The target is a bacterial type IA DNA topoisomerase, possibly a single domain of it.

Target sequence: MEKKIIGRCPLCGGNVVKTCKGYRCENNIAEQPTCVLNINGIIGNRKMSDEEITELLEHRFILLDGFASKEGKAFPSVLELADNGAINMQSVIGKCPHCSGDIRVGTRAFNCSNYSNQQAPCNFAIWRNIGGHQLSLTEAKEICEKEITSNELEMYRDDGTIYRKRLGLSPDKLQIVKI

Starting binder sequence: SLAEALRRIAERDPARFERIKERLAEEALRRLGDPEVAADIEKMRGFGGIDADNYEDLVRFLRDEGLEDVARELVQ

Co-folded model of the target and the binder:
Amino acid sequence: MEKKIIGRCPLCGGNVVKTCKGYRCENNIAEQPTCVLNINGIIGNRKMSDEEITELLEHRFILLDGFASKEGKAFPSVLELADNGAINMQSVIGKCPHCSGDIRVGTRAFNCSNYSNQQAPCNFAIWRNIGGHQLSLTEAKEICEKEITSNELEMYRDDGTIYRKRLGLSPDKLQIVKI
Amino acid sequence: SLAEALRRIAERDPARFERIKERLAEEALRRLGDPEVAADIEKMRGFGGIDADNYEDLVRFLRDEGLEDVARELVQ
């Protein structure tokens, strides 16, 4: 019975393999372990796929839907593979370019946390789907940090025709604009 | 189209467009019980004001959430 190699361990460079309970670096399995990487196959009441773990190993971050709260309600989260091998669940992806509050991932949009701030409300948001394009975590972070995406994004009109635009910000930094 | 109607309302009568968004957010809470959808609708204040393609994005969102019929009634 051969163990499936899922990817390379970002902590030690060894191979990460699928196990019955999840995913472990070969150097964590060893009789005298030299690596701490041991990822549970179930995180936030959500069963992880091999492909999702491969992406997490490669990029250290992955945005996922389908985690379940104590009440059973589905919610999105960003998983971080930390330097100590821990998996951290995060909602904050960056700072709001308009007000410098936190931008948090939601079901339909990345939202400024100051939306409900009565003293200094902020309506900034980045919809997760723009023009039929599902924004990556990287693209959302680029908008927050650089106020423009590095690449043009492939988008779709209602009639199915394709157009390509970068996403940037209006001068008042409250609107996403296609450039 | 609905996207064109919303764009014209937003351009010609911004106050009416804001009222349409409020009504859609109220209906989202009533039908779906999802405060995130309602909040997302209210955050569309400036979304789409520059490019007609942004109003297609709004309609796509409303269609996916099952609110397209309410929007069609409100633009009449």
């Amino acid at each position: 019975m051969e163990k499936k190699i899922i990817g390379r361990c970002p902590l030690c460079g060894g191979n990460v393999v699928k196990t019955c309970k999840g995913y472990r670096c070969e150097n964590n399995i060893a009789e005298q372990p030299t690596c701490v990487l041991n990822i549970n196959g179930i995180i936030g009441n959500r069963k992880m796929s091999d492909e999702e773990i491969t992406e997490l190993l490669e990029h250290r971050f992955i945005l996922l839907d389908g985690f379940a709260s104590k009440e059973g309600k589905a919610f999105p989260s960003v998983l971080e593979l930390a330097d100590n091998g821990a998996i951290n669940m995060q909602s904050v992806i960056g700072k709001c370019p308009h007000c410098s509050g936190d931008i948090r991932v939601g079901t339909r949009a990345f939202n400024c946390s100051n939306y409900s701030n009565q003293q200094a409300p902020c309506n900034f948001a980045i919809w997760r789907n723009i023009g039929g394009h599902q924004l990556s975590l990287t693209e959302a972070k680029e908008i927050c940090e650089k106020e423009i995406t590095s690449n043009e994004l492939e988008m779709y009109r209602d009639d199915g025709t394709i157009y390509r635009k970068r996403l940037g910000l209006s001068p008042d930094k409250l609107q996403i604009v296609k450039i | 189209s609905l996207a064109e109607a919303l764009r014209r309302i937003a351009e010609r009568d911004p106050a009416r467009f804001e009222r349409i968004k409020e009504r859609l957010a109220e209906e989202a809470l009533r039908r779906l019980g999802d405060p995130e959808v309602a909040a997302d609708i209210e955050k569309m204040r400036g979304f789409g004001g520059i490019d007609a393609d942004n109003y297609e994005d709004l309609v796509r969102f409303l269609r996916d959430e099952g609110l397209e019929d309410v929007a069609r009634e409100l633009v009449q």

All structures and binding effects here are computed predictions, not measurements.

## Design 1

How does Arg63Gln, in the binder's fourth helix, compare with the starting design?

Result: The edit is predicted to be strongly deleterious, so the start remains the running best. Arg63 only grazes the target's Asp158, yet with glutamine no reliable binding arrangement emerges. The positive charge may matter, but so faint a contact does not explain the loss.

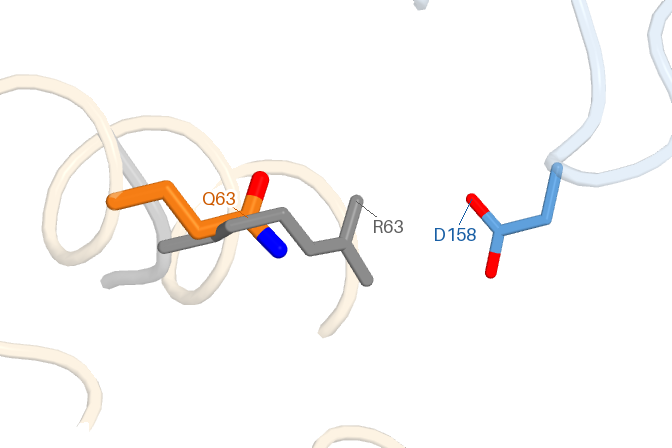
Arg63Gln near the target's Asp158, with the old side chain gray, the new one orange and target residues blue. Here and below, any dashes link polar atoms that lie close in one sampled model; only those that persist from model to model count as bonds in the text.

## Design 2

What does Asp57Ser do in the same helix?

Result: A strongly deleterious effect is predicted, and the edit is dropped. Asp57 hydrogen-bonds to the backbone of the target's Gly131 and forms a salt bridge with its Lys178. Short, uncharged serine probably cannot serve both partners, and the binder's placement becomes uncertain.

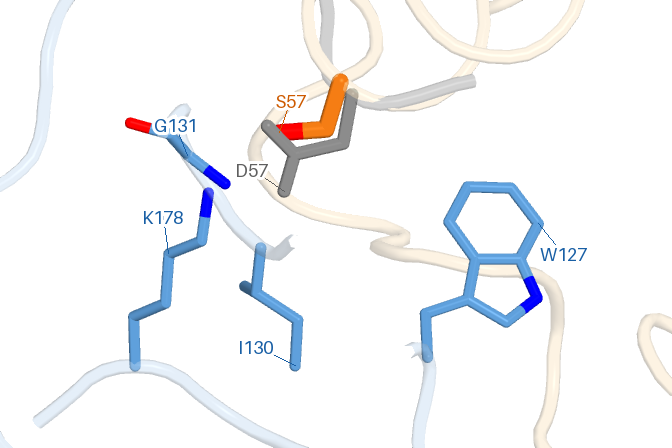
Asp57Ser overlaid on the earlier pose, with the target's Trp127, Ile130, Gly131 and Lys178.

## Design 3

How does Glu36Gly, in the third helix, fare?

Result: It is predicted to be deleterious and is not kept. Glu36 hydrogen-bonds to the target's Thr107, including its backbone, while glycine makes no lasting contact. The binder's Lys43 and Met44 also lose hold of the target's Asn111 and Trp127, suggesting that Glu36 helps seat this helix.

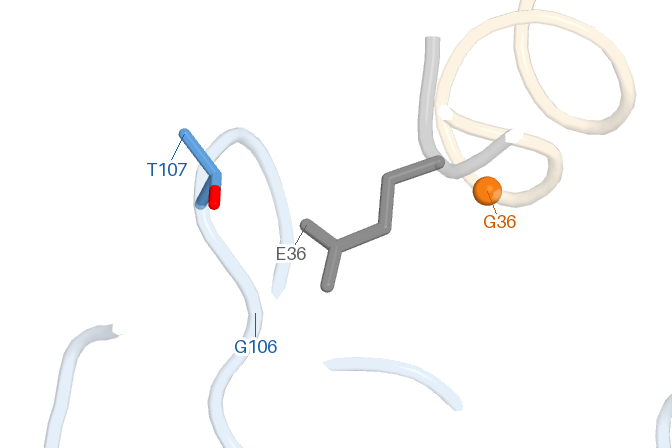
Glu36Gly beside the target's Gly106 and Thr107.

## Design 4

What happens with Asp57Tyr+Phe61Tyr, both in the fourth helix?

Result: The pair is predicted to be strongly deleterious and is discarded. No dependable complex is modelled. Asp57's charge is removed again, while Phe61, which lies against the target's Arg108 and Trp127, gains a hydroxyl. Losing the aspartate could suffice, as Design 2 suggests, so the effect of Phe61Tyr is unknown.

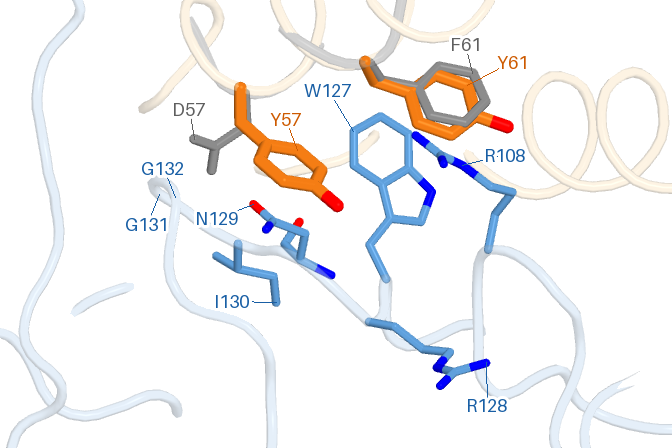
Asp57Tyr+Phe61Tyr overlaid on the earlier pose, with the target's Arg108 and Trp127 through Gly132.

## Design 5

What is the effect of Val37Leu in the third helix?

Result: This edit is predicted to be beneficial and enters the running best. Valine makes no persistent contact, whereas the longer leucine reaches the target's Arg108, and the binder's Asp40 gains a salt bridge to that arginine. Leucine may steady Arg108 by supporting its nonpolar stem.

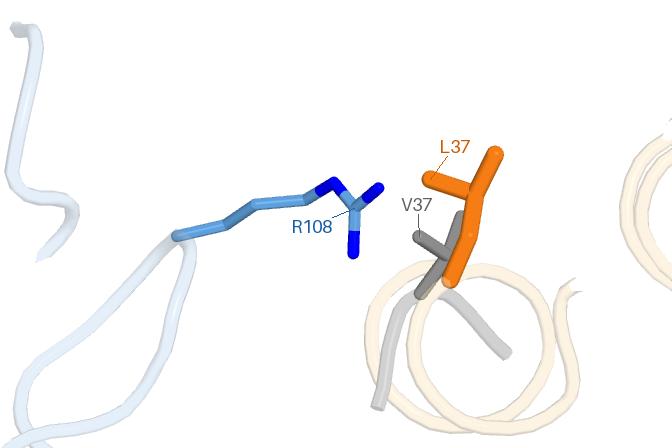
Val37Leu beside the target's Arg108.

## Design 6

How does Phe47Gln, in the loop after the third helix, compare with the running best?

Result: The prediction is beneficial, and the edit is carried forward. Phenylalanine rests on the target's Trp127, while glutamine just brushes its Gln175. The binder's Glu42 gains a hydrogen bond to the target's Tyr115, and binder Arg45 leaves target Asn123. This exchange does not clearly explain the gain.

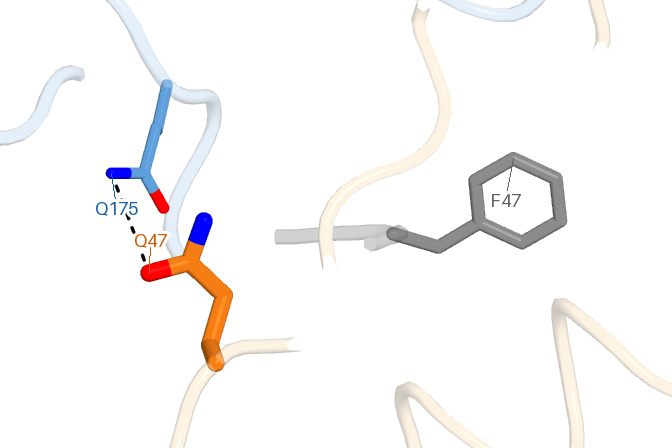
Phe47Gln near the target's Gln175, with the old binder overlaid on the new pose.

## Design 7

What does Lys43Arg do in the third helix?

Result: It is predicted to be neutral, and the running best stands. Lysine hydrogen-bonds to the target's Asn111 and lies against its Tyr115 and Trp127; arginine lies against Asn111 and Tyr115 without that bond. Both are long and positive, and the gains and losses elsewhere seem to cancel.

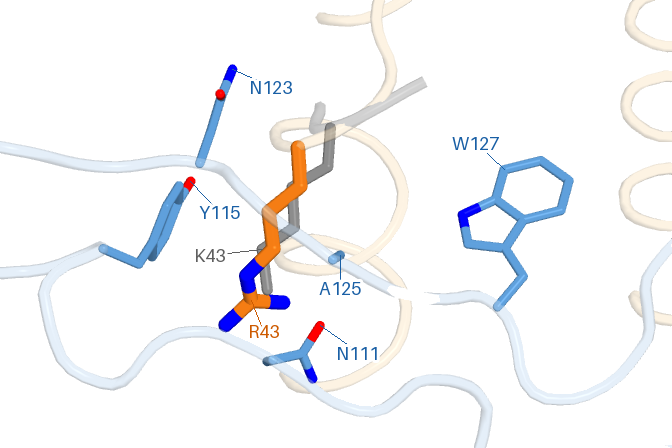
Lys43Arg among the target's Asn111, Tyr115, Asn123, Ala125 and Trp127.

## Design 8

How does Ala39Arg fare, one turn earlier in that helix?

Result: A neutral effect is predicted, so alanine stays. Either residue only skims the target's Tyr115, and the larger side chain finds no new partner.

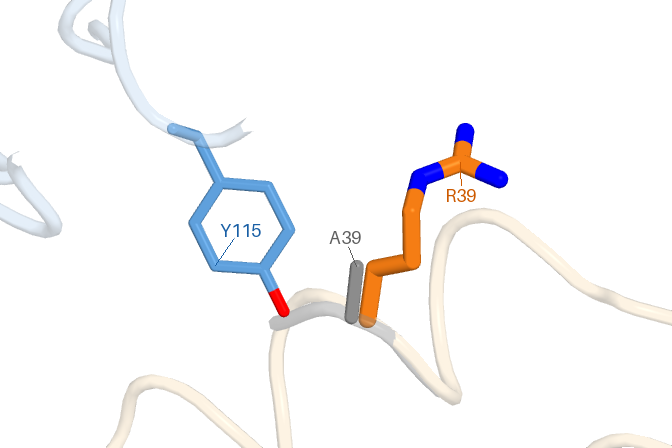
Ala39Arg beside the target's Tyr115.

## Design 9

What follows from Asp34Glu, in the loop before the third helix?

Result: The edit is predicted to be deleterious and is set aside. Both acids form a salt bridge with the target's Arg108, but the binder's Glu42 loses its hydrogen bond to the target's Tyr115. The extra length may shift the helix, though that bond also disappears in designs that do not suffer.

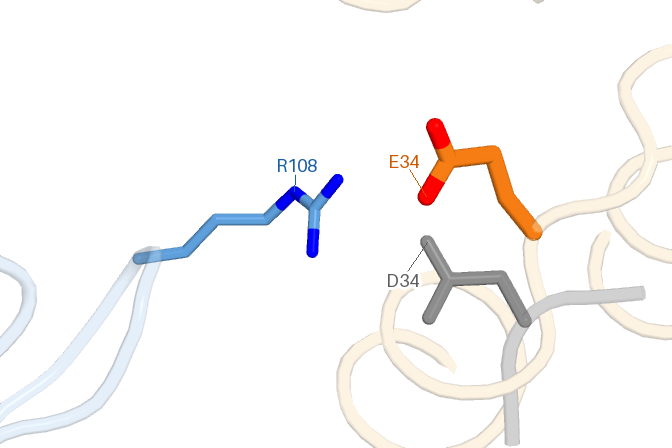
Asp34Glu beside the target's Arg108.

## Design 10

How does Lys43Arg+Glu65Asn, spanning the third and fourth helices, compare?

Result: Predicted to be beneficial, this pair joins the running best. Arg43 again lies against the target's Asn111 and Tyr115. Asn65 stays against the target's Arg108 but replaces glutamate's salt bridge with a hydrogen bond. Since Lys43Arg alone is neutral, Glu65Asn probably drives the gain, alone or in combination. With the binder's Asp34 and Asp40 already nearby, Arg108 may not need another acid.

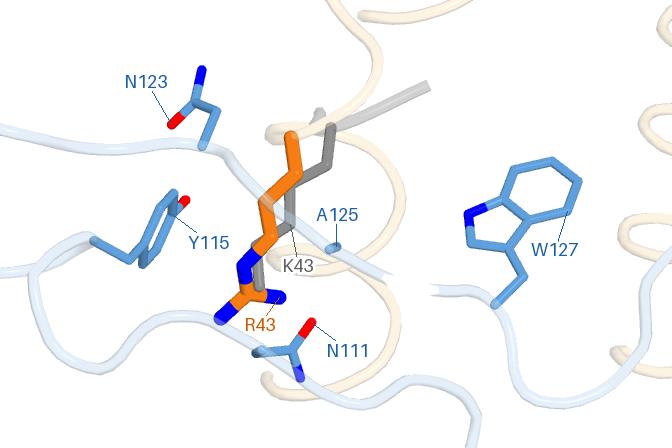
Lys43Arg with the target's Asn111, Tyr115, Asn123, Ala125 and Trp127.

## Design 11

What does Arg43Val do in the third helix?

Result: Valine is predicted to be strongly deleterious, so arginine stays. It keeps contact with the target's Tyr115 but not Asn111, and a new contact between binder Gln47 and target Trp127 does not compensate. The position appears to need the reach, and perhaps the charge, that lysine and arginine share.

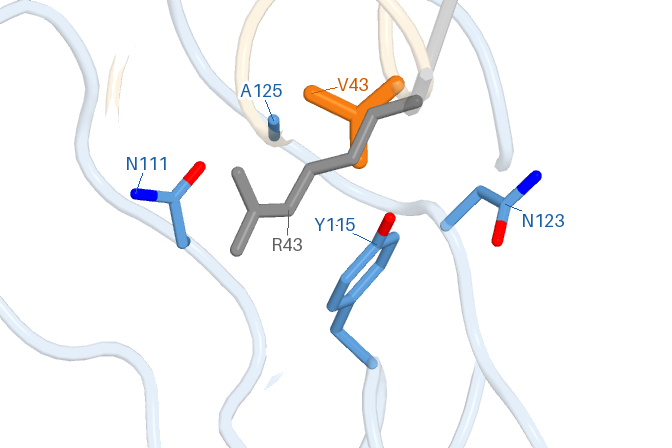
Arg43Val among the target's Asn111, Tyr115, Asn123 and Ala125.

## Design 12

What is the effect of Asn54Asp+Glu56Ile in the fourth helix?

Result: Together they are predicted to be neutral and are not adopted. Asp54 turns a marginal contact with the target's Lys178 into a salt bridge. Ile56 still touches the target's Arg157 and removes a like-charge pairing with its Asp158, but gives up glutamate's hydrogen bond to the Asp158 backbone. These effects may offset each other.

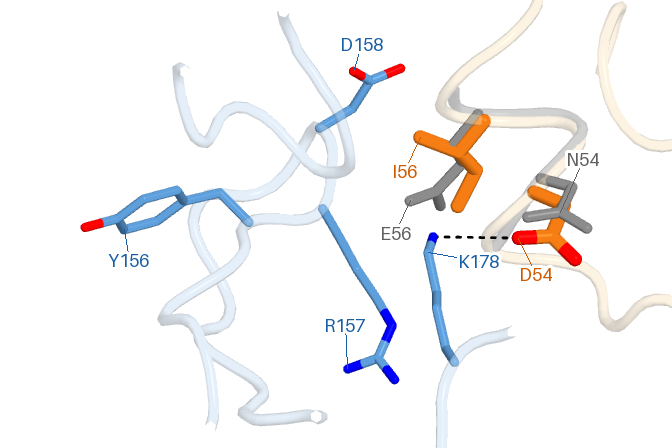
Asn54Asp+Glu56Ile with the target's Tyr156, Arg157, Asp158 and Lys178.

## Design 13

How does Ala39Arg+Tyr55Phe, in the third and fourth helices, fare?

Result: A deleterious effect is predicted, and neither edit is kept. Ala39 now sits against the target's Tyr115, which arginine only grazes. Neither residue at binder position 55 holds a target contact. Ala39Arg is neutral in an earlier background, so the cost could come from either edit.

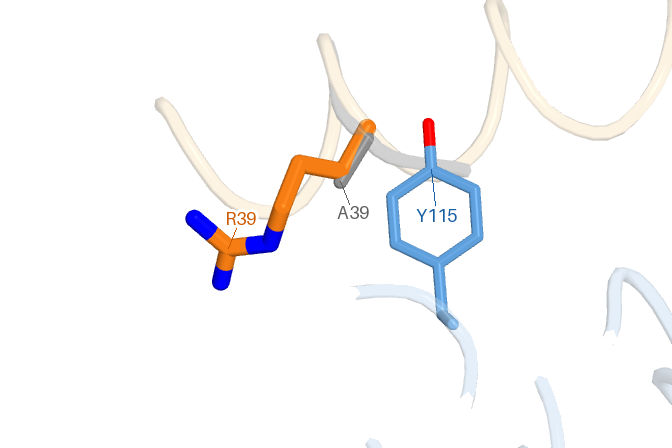
Ala39Arg next to the target's Tyr115.

## Design 14

What happens with Lys21Met+Glu42Met, in the second and third helices?

Result: This combination is predicted to be deleterious, leaving the running best unchanged. Binder position 21 has no stable target contact with either residue. Glu42 brushes the target's Tyr115 and Asn123, and methionine only Tyr115. Elsewhere some contacts form, but binder Glu36 loses packing against target Thr107, and binder Glu56 loses its hydrogen bond to target Asp158. Neither edit can be singled out.

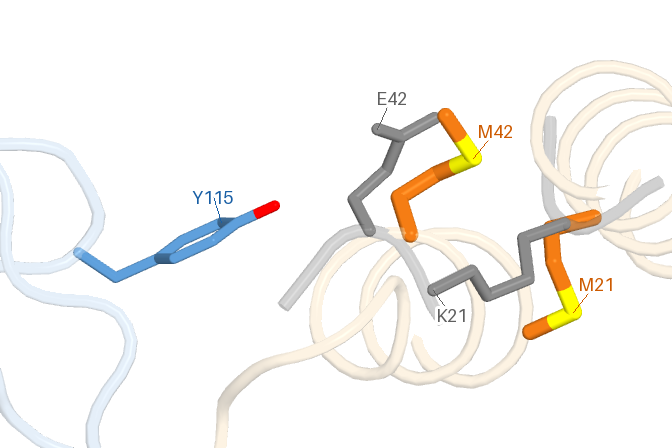
Lys21Met+Glu42Met, with the target's Tyr115.

## Design 15

How does Gly48Lys+Asn54Asp, in the loop and the fourth helix that follows it, compare?

Result: The pair is predicted to be beneficial and becomes the running best. Where glycine hardly meets the target's Gln175, Lys48 hydrogen-bonds to it through its own backbone. Asp54 again bridges to the target's Lys178, and the binder's Gln47 and Ile50 settle against the target's Gln175 and Val177. The loop seems better seated, though neither edit is tested alone.

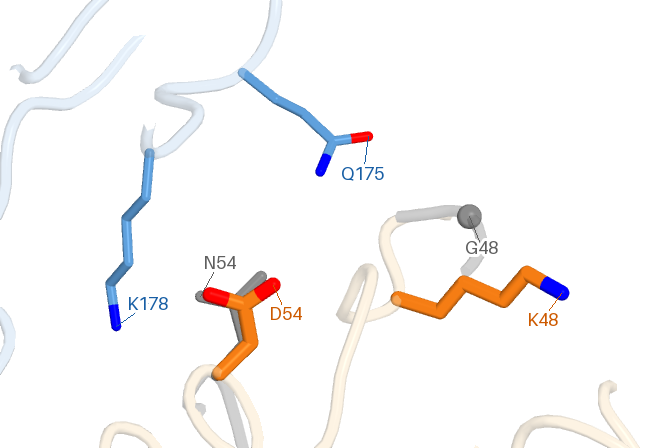
Gly48Lys+Asn54Asp with the target's Gln175 and Lys178.

## The overall best

Design 15 carries Val37Leu+Lys43Arg+Phe47Gln+Gly48Lys+Asn54Asp+Glu65Asn. It is predicted to bind far better than the start, with a confidently modelled interface.

Final binder sequence: SLAEALRRIAERDPARFERIKERLAEEALRRLGDPELAADIERMRGQKGIDADDYEDLVRFLRDNGLEDVARELVQ

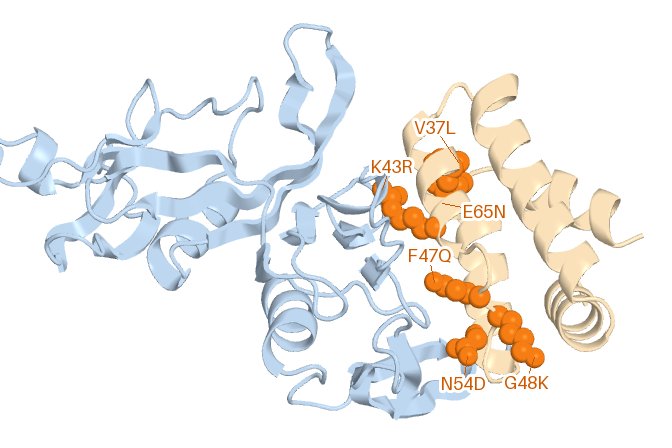
The whole final complex, with the target pale blue, the binder pale orange and side chains that differ from the start as orange spheres.

## What this target wants

The predictions favor an interface carried by the binder's third and fourth helices and the loop between them. Around the target's Arg108, they favor mixed chemistry: acidic Asp34 and Asp40, nonpolar Leu37 and Phe61, and neutral, polar Asn65. Binder Glu36 holds the target's Thr107, and a long, positive side chain at binder position 43 suits the target's Asn111 and Tyr115.

Near the target's Gly131 and Lys178, the predictions favor aspartate at binder position 57, supported in the best design by Asp54. In the loop they favor glutamine over phenylalanine at 47, beside Lys48, both meeting the target's Gln175. Binder Met44 on target Trp127, Asp53 on Arg157 and Arg60 on Gly131 and Tyr156 also contribute contacts, although no edit tests them.

The largest predicted losses come with replacing the binder's Asp57, shortening position 43 to valine or swapping Arg63 for glutamine, despite its faint contact. The predictions also advise against glycine at 36 and glutamate at 34.